Biochemist: Which surface does this nanobody cover on its target, the OsmC-like protein from Rikenellaceae?

Target: MIQQVTIQMTSARTYVLEGNKKCDQLNPKELMLLAGVTCAGMTAMAIMEKERVSPTRFELSISGELDTETVQSSSVFKSFRIVYNVQCECENDQMKVSRAINLAHDKHCGGVQMLRKIAPVADEIAIVNTK

Starting nanobody: QVQLQESGGGLVQAGGSLRLSCTTSGFPVSMYPNSWFRQAPGEEREFVGEIWPFEGSTRYADSVKGRFTISRDNAKNTFYLQMNSLKTEDTAVYYCARLSVRGRFGKEDRYGPWGQGTQVTVSS

Computed backbone of the complex, before any changes:
């Protein structure tokens, strides 16, 4: 069974949850996904600020596959996927944004590192240039 | 394996409507930007429009704004191009594509994999 959460980052390094949902409208598994993906987004944007780039749009989607092969009531994640979807104005911004995301995902985001202790985390980056 | 397949093309009179479908597999349509392009004979492939994961936000080329609408059905892993008020200039092969993922280091945005295309012909 797949759980999925999507957020859009704001220019203030906060996020909006898809559907404008509040935390009490998410189940516990979705809350675990949200914690990881918001850490990834906020950390990436902090690095982007140091590199003096701002994306014109930055969305993150995270999915987690629950192990449902057993009849037990406790399902655990057996894999995660984080997709970073970004819109930039030019190619130079694209390079800096990609690097910031890689640094956040690989090293600086503790949320992603904690997810890796649970199950493998795949990552994908998609960047669109508008110019 | 990521795959996209267009359907729904055909012959339609100017002023008419047509809906194209892009059925996808190998990825959830809800997690990636997905796009429609078109190519008339002897022309370069032209961006038509795109739908993004967050709330299905869309953007369109100026030539089709107000006439074309992109939507998706996550349960069917399918996204659509609703074409209204068709003009003869809309005659082309229409392609769907996902924005290509590029791992850790990549070039500027690339689209693909592509579908095989579906012909839309608008007669006067």
């Amino acid at each position: 069974m797949i759980q999925q959460v999507t957020i859009q980052m704001t220019s203030a390094r906060t996020y909006v949850l898809e559907g404008n949902k509040k935390c009490d409208q998410l189940n516990p598994k979705e809350l675990m996904l949200l914690a990881g993906v918001t850490c990834a987004g906020m950390t990436a944007m902090a690095i982007m600020e140091k590199e003096r780039v701002s994306p014109t749009r930055f969305e993150l989607s995270i999915s987690g596959e629950l192990d449902t092969e057993t009849v037990q009531s406790s399902s655990v994640f057996k894999s995660f996927r984080i997709v970073y979807n970004v819109q930039c104005e030019c190619e130079n911004d694209q390079m800096k944004v990609s690097r910031a995301i890689n640094l956040a995902h690989d090293k600086h985001c503790g949320g992603v590192q904690m997810l890796r202790k649970i199950a493998p985390v795949a990552d994908e980056i998609a960047i669109v240039n508008t110019k | 394996q990521v795959q996209l397949q267009e359907s729904g093309g055909g012959l339609v009179q100017a002023g008419g409507s047509l809906r194209l479908s892009c059925t996808t597999s190998g990825f959830p349509v809800s997690m990636y930007p997905n796009s429609w392009f078109r190519q008339a004979p002897g022309e370069e492939r032209e961006f038509v429009g795109e739908i993004w994961p967050f709330e299905g936000s869309t953007r369109y080329a100026d030539s089709v704004k107000g006439r074309f609408t992109i939507s998706r059905d996550n349960a069917k892993n399918t996204f659509y191009l609703q074409m209204n008020s068709l003009k003869t200039e809309d005659t082309a092969v229409y392609y769907c594509a996902r924005l290509s993922v590029r791992g850790r280091f990549g070039k500027e945005d690339r689209y693909g994999p592509w579908g095989q295309g579906t012909q839309v012909t608008v007669s006067s």

Structural biologist: Mostly β-strands, plus nearby loops and part of a helix. All structures and binding outcomes here are computed predictions, with no assay behind them. Residues are numbered sequentially along each chain, not by an antibody scheme.

Biochemist: What does the first trial, p.Met31Arg + p.Lys107Pro + p.Glu108Ala, do?

Structural biologist: It is predicted to impair binding. In CDR1, Met31 rests against target Gln4, Ser61, Ile62, Ser63, Arg81 and Val83. Arginine keeps only the last two, and Arg81 may repel it. In CDR3, Ala108 replaces Lys107 in bonding to target Gln94.

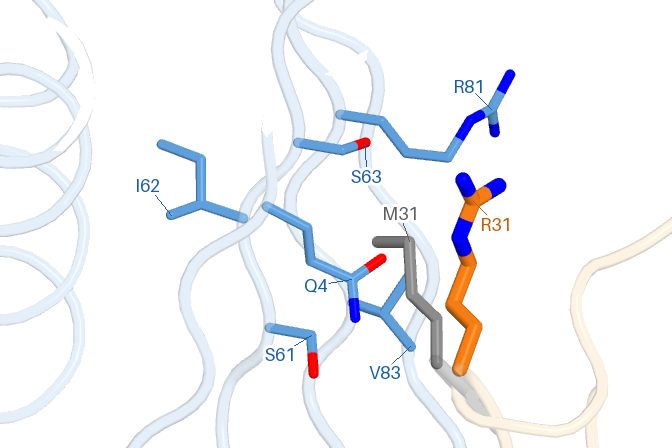
p.Met31Arg, old side chain gray and new orange, with target Gln4, Arg81 and Val83 in blue. In every panel, a dashed line is a polar contact in that particular model; the text counts only contacts that most of the models share.

Biochemist: And p.Pro53Arg + p.Leu99Met + p.Arg104Tyr?

Structural biologist: Predicted affinity falls sharply. Tyrosine cannot reproduce binder Arg104's salt bridges to target Asp106 and Asp123, but the nanobody has no reliable placement, so the cause is uncertain.

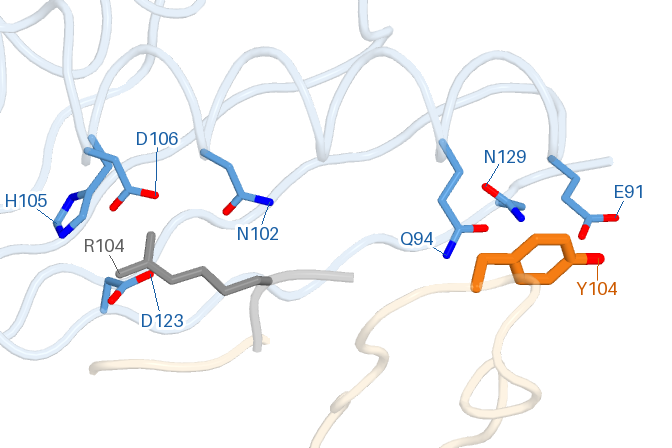
p.Arg104Tyr overlaid on the earlier pose, near target Asn102, Asp106 and Asp123.

Biochemist: What about p.Met31Phe + p.Leu99Met + p.Asp109Asn?

Structural biologist: The modelled interaction gets weaker. Phe31 packs against only target Gln4 and Ser63, Met99 loses target Ile127, and Asn109 merely grazes target Val128. Thinner packing is a plausible cause.

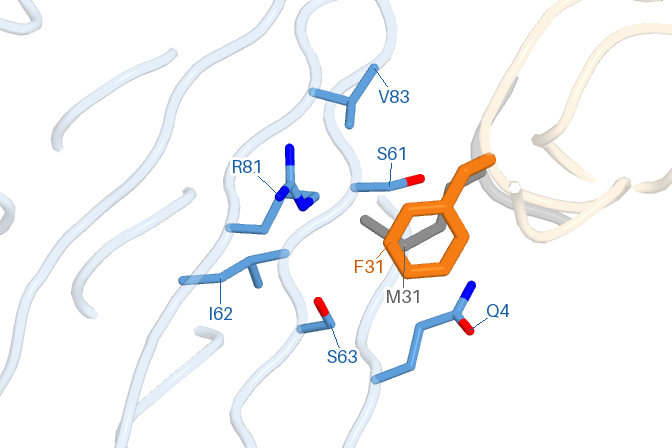
p.Met31Phe beside target Gln4, Ser63 and Val83.

Biochemist: How does p.Pro33Glu + p.Ser57Arg + p.Leu99Ser + p.Ser100Gly fare?

Structural biologist: It is predicted to bind far worse, with no dependable pose. Possibly serine cannot replace Leu99 against target Ala126, Ile127 and Val128, or the new arginine repels the target's own Arg57.

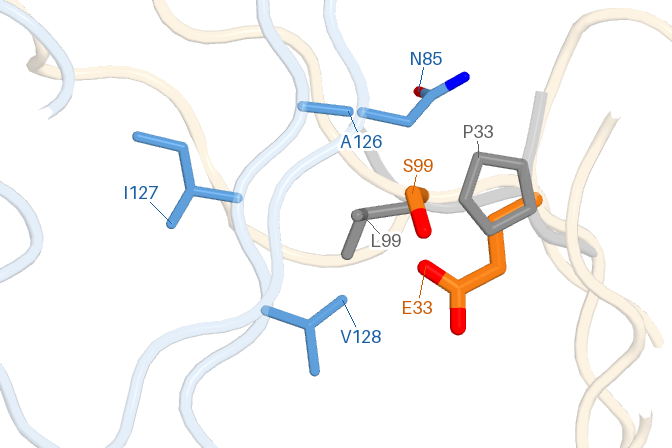
p.Leu99Ser + p.Pro33Glu overlaid on the earlier pose, near target Asn85, Ala126 and Val128.

Biochemist: And p.Ser30Thr + p.Met31Asp + p.Val101Tyr?

Structural biologist: Predicted affinity falls steeply. Asp31 forms a salt bridge with target Arg81, but methionine's broad packing disappears, as does Ser30's hydrogen bond to target Gln4. Binder Tyr101 lies against target Ile125 alone.

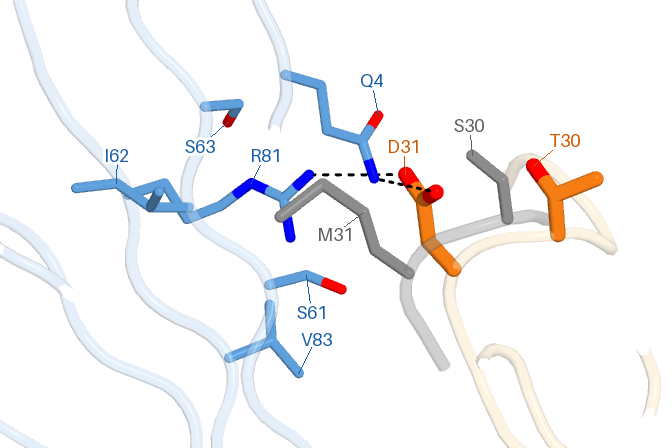
p.Met31Asp + p.Ser30Thr beside target Gln4 and Arg81.

Biochemist: What happens with p.Val101Tyr + p.Arg102Ser + p.Gly103Ser + p.Arg104Ser?

Structural biologist: The modelled interaction gets stronger, making this the current lead. Where Val101 touched only target Glu124, Tyr101 spans Val83, Asn85, Glu124, Ile125 and Ala126, and hydrogen-bonds to Asn85. Binder Ser102 keeps the backbone pairing with target Ile125, though Arg104's salt bridges go. A flat ring with a polar tip seems to suit these strands, but it made fewer contacts in the previous trial, so its neighbours probably matter.

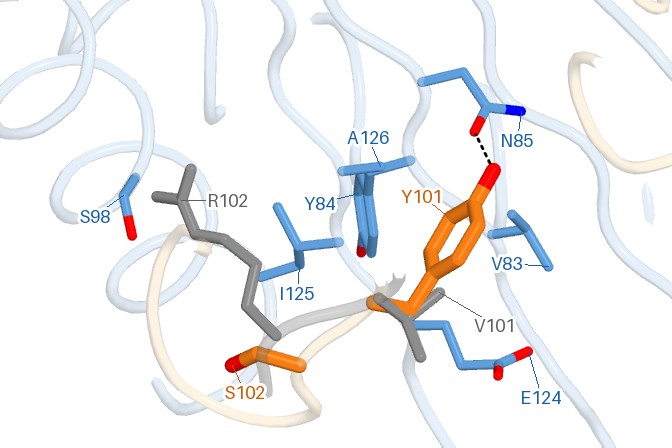
p.Val101Tyr + p.Arg102Ser beside target Val83, Asn85, Glu124 and Ile125.

Biochemist: On that lead, what does p.Met31Arg + p.Pro33Ile do?

Structural biologist: It is predicted to improve binding, and both changes are kept. This time Arg31 hydrogen-bonds to target Gln4 and Ser63 without crowding Arg81. Ile33, like the proline before it, sits against target Asn85, now joined by binder Pro53. Neither change can be credited alone.

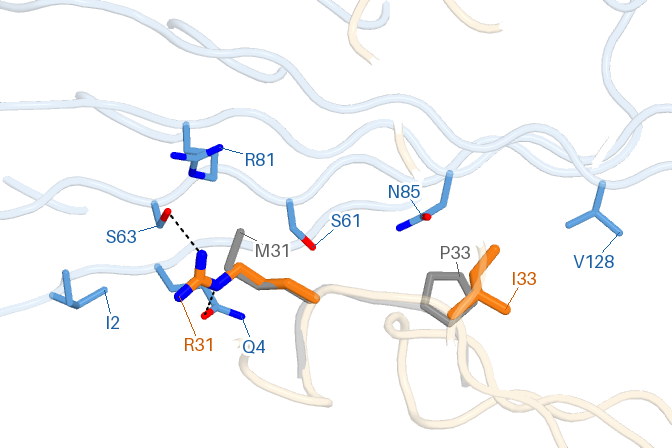
p.Met31Arg + p.Pro33Ile beside target Gln4, Ser63 and Asn85.

Biochemist: And p.Arg31Phe + p.Pro53Leu + p.Ser104Gly + p.Gly106Asn?

Structural biologist: The modelled interaction gets much weaker. Phenylalanine cannot make arginine's side-chain hydrogen bonds, and binder Ser30 and Phe54 lose target Gln4 and Thr6, respectively. New backbone bonds to target Glu59 and Asn102 apparently do not compensate.

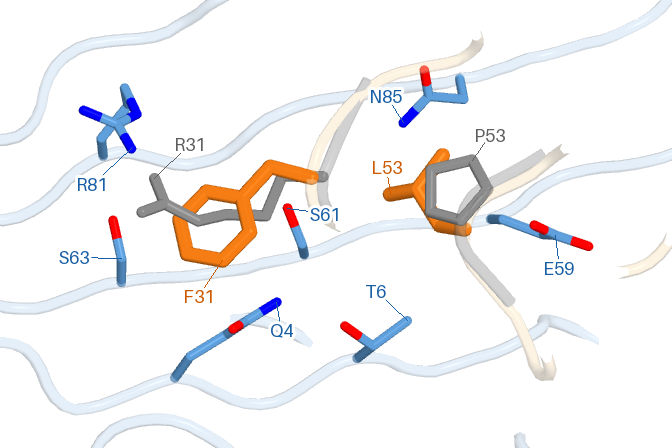
p.Arg31Phe + p.Pro53Leu beside target Gln4, Glu59, Ser63 and Asn85.

Biochemist: What about p.Arg31Trp + p.Phe54Gln + p.Tyr101Lys + p.Asp109Leu?

Structural biologist: That variant is predicted to bind far worse and cannot be placed reliably. It removes two broadly packed binder rings, Phe54 and Tyr101, a likely but unisolated cause.

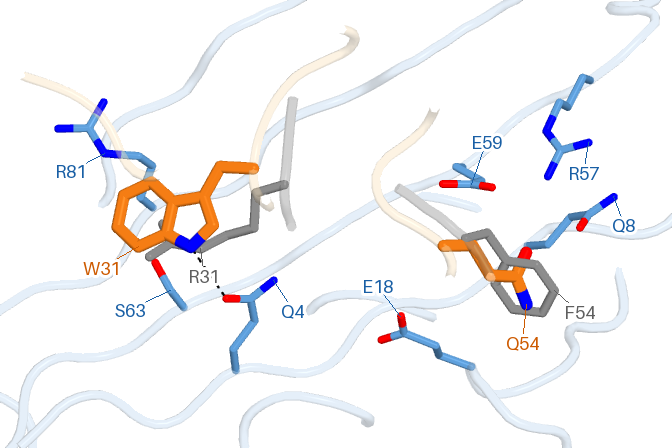
p.Phe54Gln + p.Arg31Trp with target Gln4, Gln8, Glu18 and Glu59.

Biochemist: How about p.Pro53His + p.Phe54Gln + p.Glu55Asn + p.Lys107Trp?

Structural biologist: Predicted affinity again falls sharply, leaving the pose uncertain. In the current lead, CDR2's Phe54 covers target Thr6 to Gln8, Val16 to Glu18, and Glu59. Polar, flexible glutamine probably covers that patch poorly.

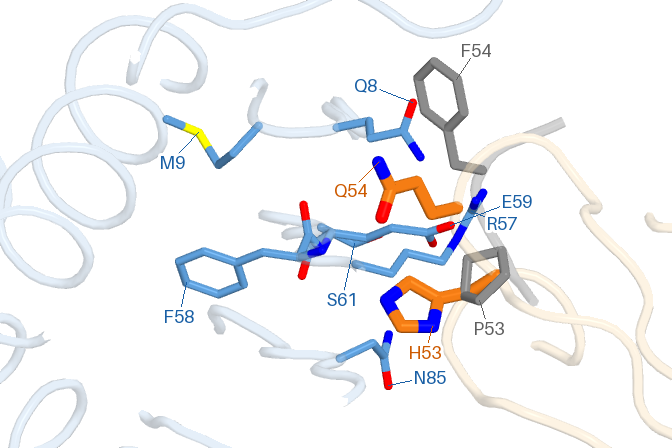
p.Phe54Gln + p.Pro53His overlaid on the earlier pose, near target Gln8, Glu59 and Asn85.

Biochemist: And p.Ser100Thr + p.Lys107Pro?

Structural biologist: Predicted binding is essentially unchanged, so neither is adopted. Both positions only brush the target before and after, and binder Ser103 loses its backbone bond to target Asn102.

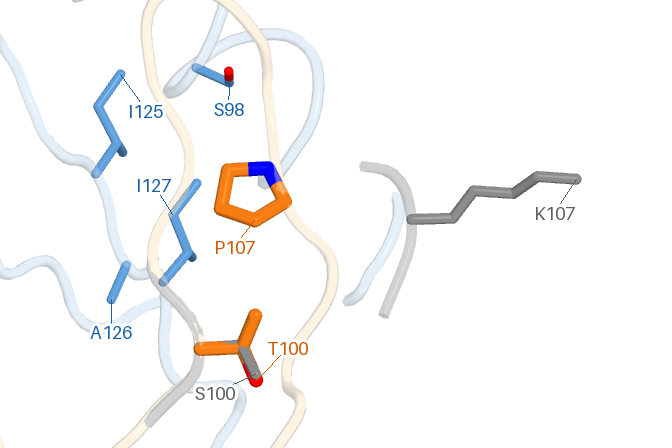
p.Lys107Pro + p.Ser100Thr near target Ile125 to Ile127, with the old binder overlaid on the new pose.

Biochemist: What does p.Trp52Asn + p.Glu108Thr do?

Structural biologist: It is predicted to impair binding severely, and no trustworthy pose emerges. CDR2's Trp52 stretches across target Arg57, Glu59, Asn85, Val86, Gln87 and Val128. Asparagine is presumably too small for that role, although Glu108 changes too.

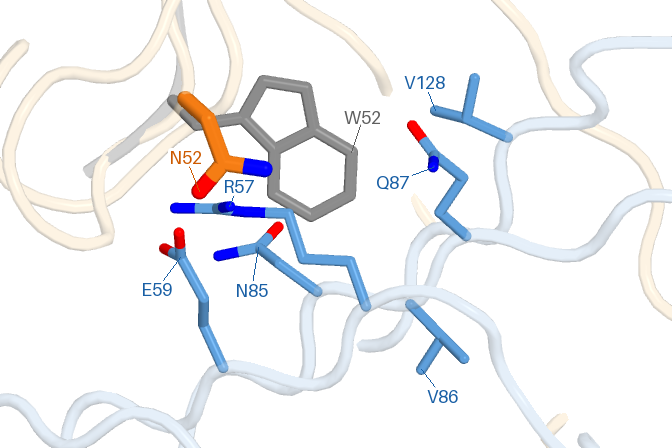
p.Trp52Asn overlaid on the earlier pose, near target Arg57, Asn85 and Val128.

Biochemist: And p.Asn34Leu + p.Tyr101Pro + p.Ser103Gly?

Structural biologist: The modelled interaction gets far weaker. Of tyrosine's partners, Pro101 retains only target Glu124, and Gly103 loses the bond to target Asn102. Binder position 34 makes no stable contact either way, so any effect there is probably indirect.

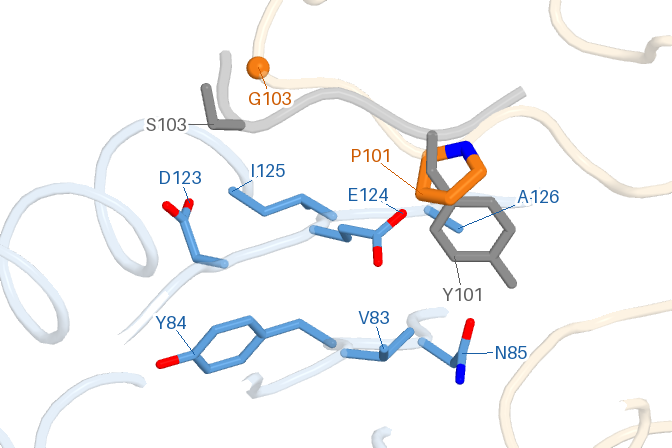
p.Tyr101Pro + p.Ser103Gly beside target Val83, Asn85 and Glu124.

Biochemist: What about p.Ser100Thr + p.Lys107Pro + p.Glu108Ala?

Structural biologist: Predicted affinity rises, and all three enter the current lead. Ala108 trades a backbone bond to target Gln94 for packing against Gln94 and Ile127. The backbones of binder Pro107 and Asp109 pair with that of Ile127, and binder Phe105 reaches target Met95. Since the other two changes were neutral together, alanine makes the difference here, perhaps by letting CDR3 settle closer.

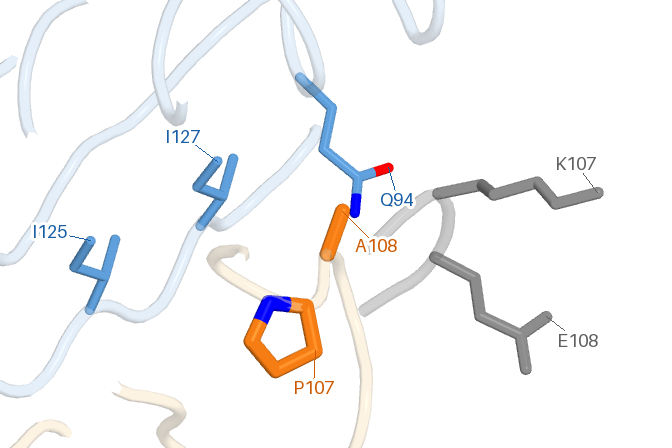
p.Glu108Ala + p.Lys107Pro near target Gln94 and Ile127, with the old binder overlaid on the new pose.

Biochemist: How does p.Tyr101Gly + p.Ser102Ile fare?

Structural biologist: It is predicted to bind much worse. Glycine has no side chain to replace the ring, and Ile102 loses the backbone pairing with target Ile125. Contacts with target Met95 and Asn102 also vanish, suggesting that CDR3 loosens.

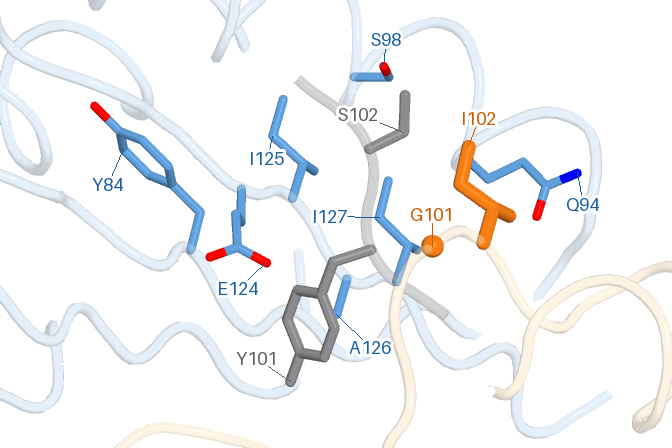
p.Tyr101Gly + p.Ser102Ile beside target Glu124 to Ile127.

Biochemist: And p.Ser30Asp + p.Ile33Thr + p.Ser102Tyr?

Structural biologist: Predicted affinity falls a long way, and the nanobody shifts. Asp30 and Thr33 lose target Gln4 and Asn85, respectively, while Tyr102 leaves target Ile125 and only skims Glu59 and Asn85. Bulk at binder position 102 may be incompatible with the backbone pairing.

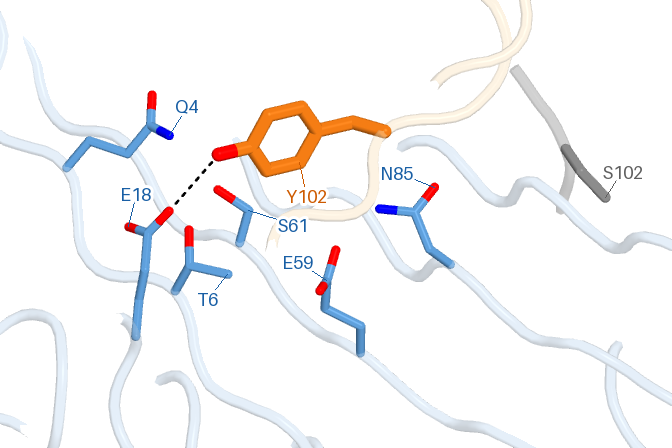
p.Ser102Tyr near target Glu59 and Asn85, with the old binder overlaid on the new pose.

Biochemist: What happens with p.Ser57Gln + p.Thr100Leu + p.Gly106Phe + p.Ala108Ile?

Structural biologist: The modelled interaction gets much weaker. Gln57 touches target Arg57 without serine's hydrogen bond, Phe106 loses the backbone bond to target Ser98, and Ile108 leaves target Gln94 and Ile127. The larger side chains may not fit.

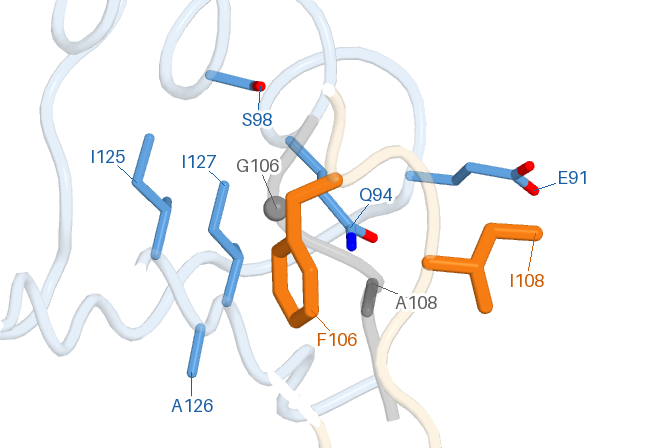
p.Gly106Phe + p.Ala108Ile beside target Gln94, Ser98 and Ile127.

Biochemist: Which design comes out best overall?

Structural biologist: The one carrying p.Met31Arg + p.Pro33Ile + p.Ser100Thr + p.Val101Tyr + p.Arg102Ser + p.Gly103Ser + p.Arg104Ser + p.Lys107Pro + p.Glu108Ala. It is predicted to bind far better than the start, with a confidently modelled interface.

Its sequence: QVQLQESGGGLVQAGGSLRLSCTTSGFPVSRYINSWFRQAPGEEREFVGEIWPFEGSTRYADSVKGRFTISRDNAKNTFYLQMNSLKTEDTAVYYCARLTYSSSFGPADRYGPWGQGTQVTVSS

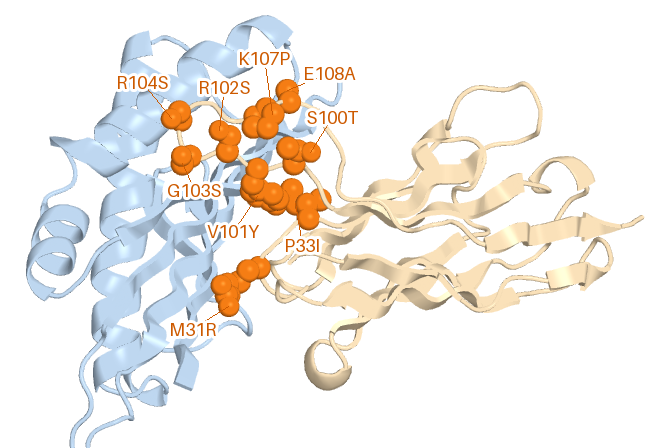
The final complex, target pale blue and binder pale orange, with side chains that differ from the start as orange spheres.

Biochemist: So what does this target want from a binder?

Structural biologist: The predictions favor aromatic rings across its strands, supplied by binder Trp52, Phe54 and Tyr101. Around these they favor hydrogen-bonding side chains: Ser30 and Arg31 at target Gln4, and Ser57 at target Arg57. In CDR3 they favor compact residues, with Ser102 and Pro107 pairing backbones with target Ile125 and Ile127, and Gly106 and Ala108 meeting the helix.

They disfavor losing those rings, placing an aromatic or aspartate at binder position 31, or adding bulk at 102, 106 and 108. These are inferences from grouped changes, and context matters: Arg31, Pro107 and Ala108 together are predicted to impair binding in the starting nanobody, yet all belong to the best design.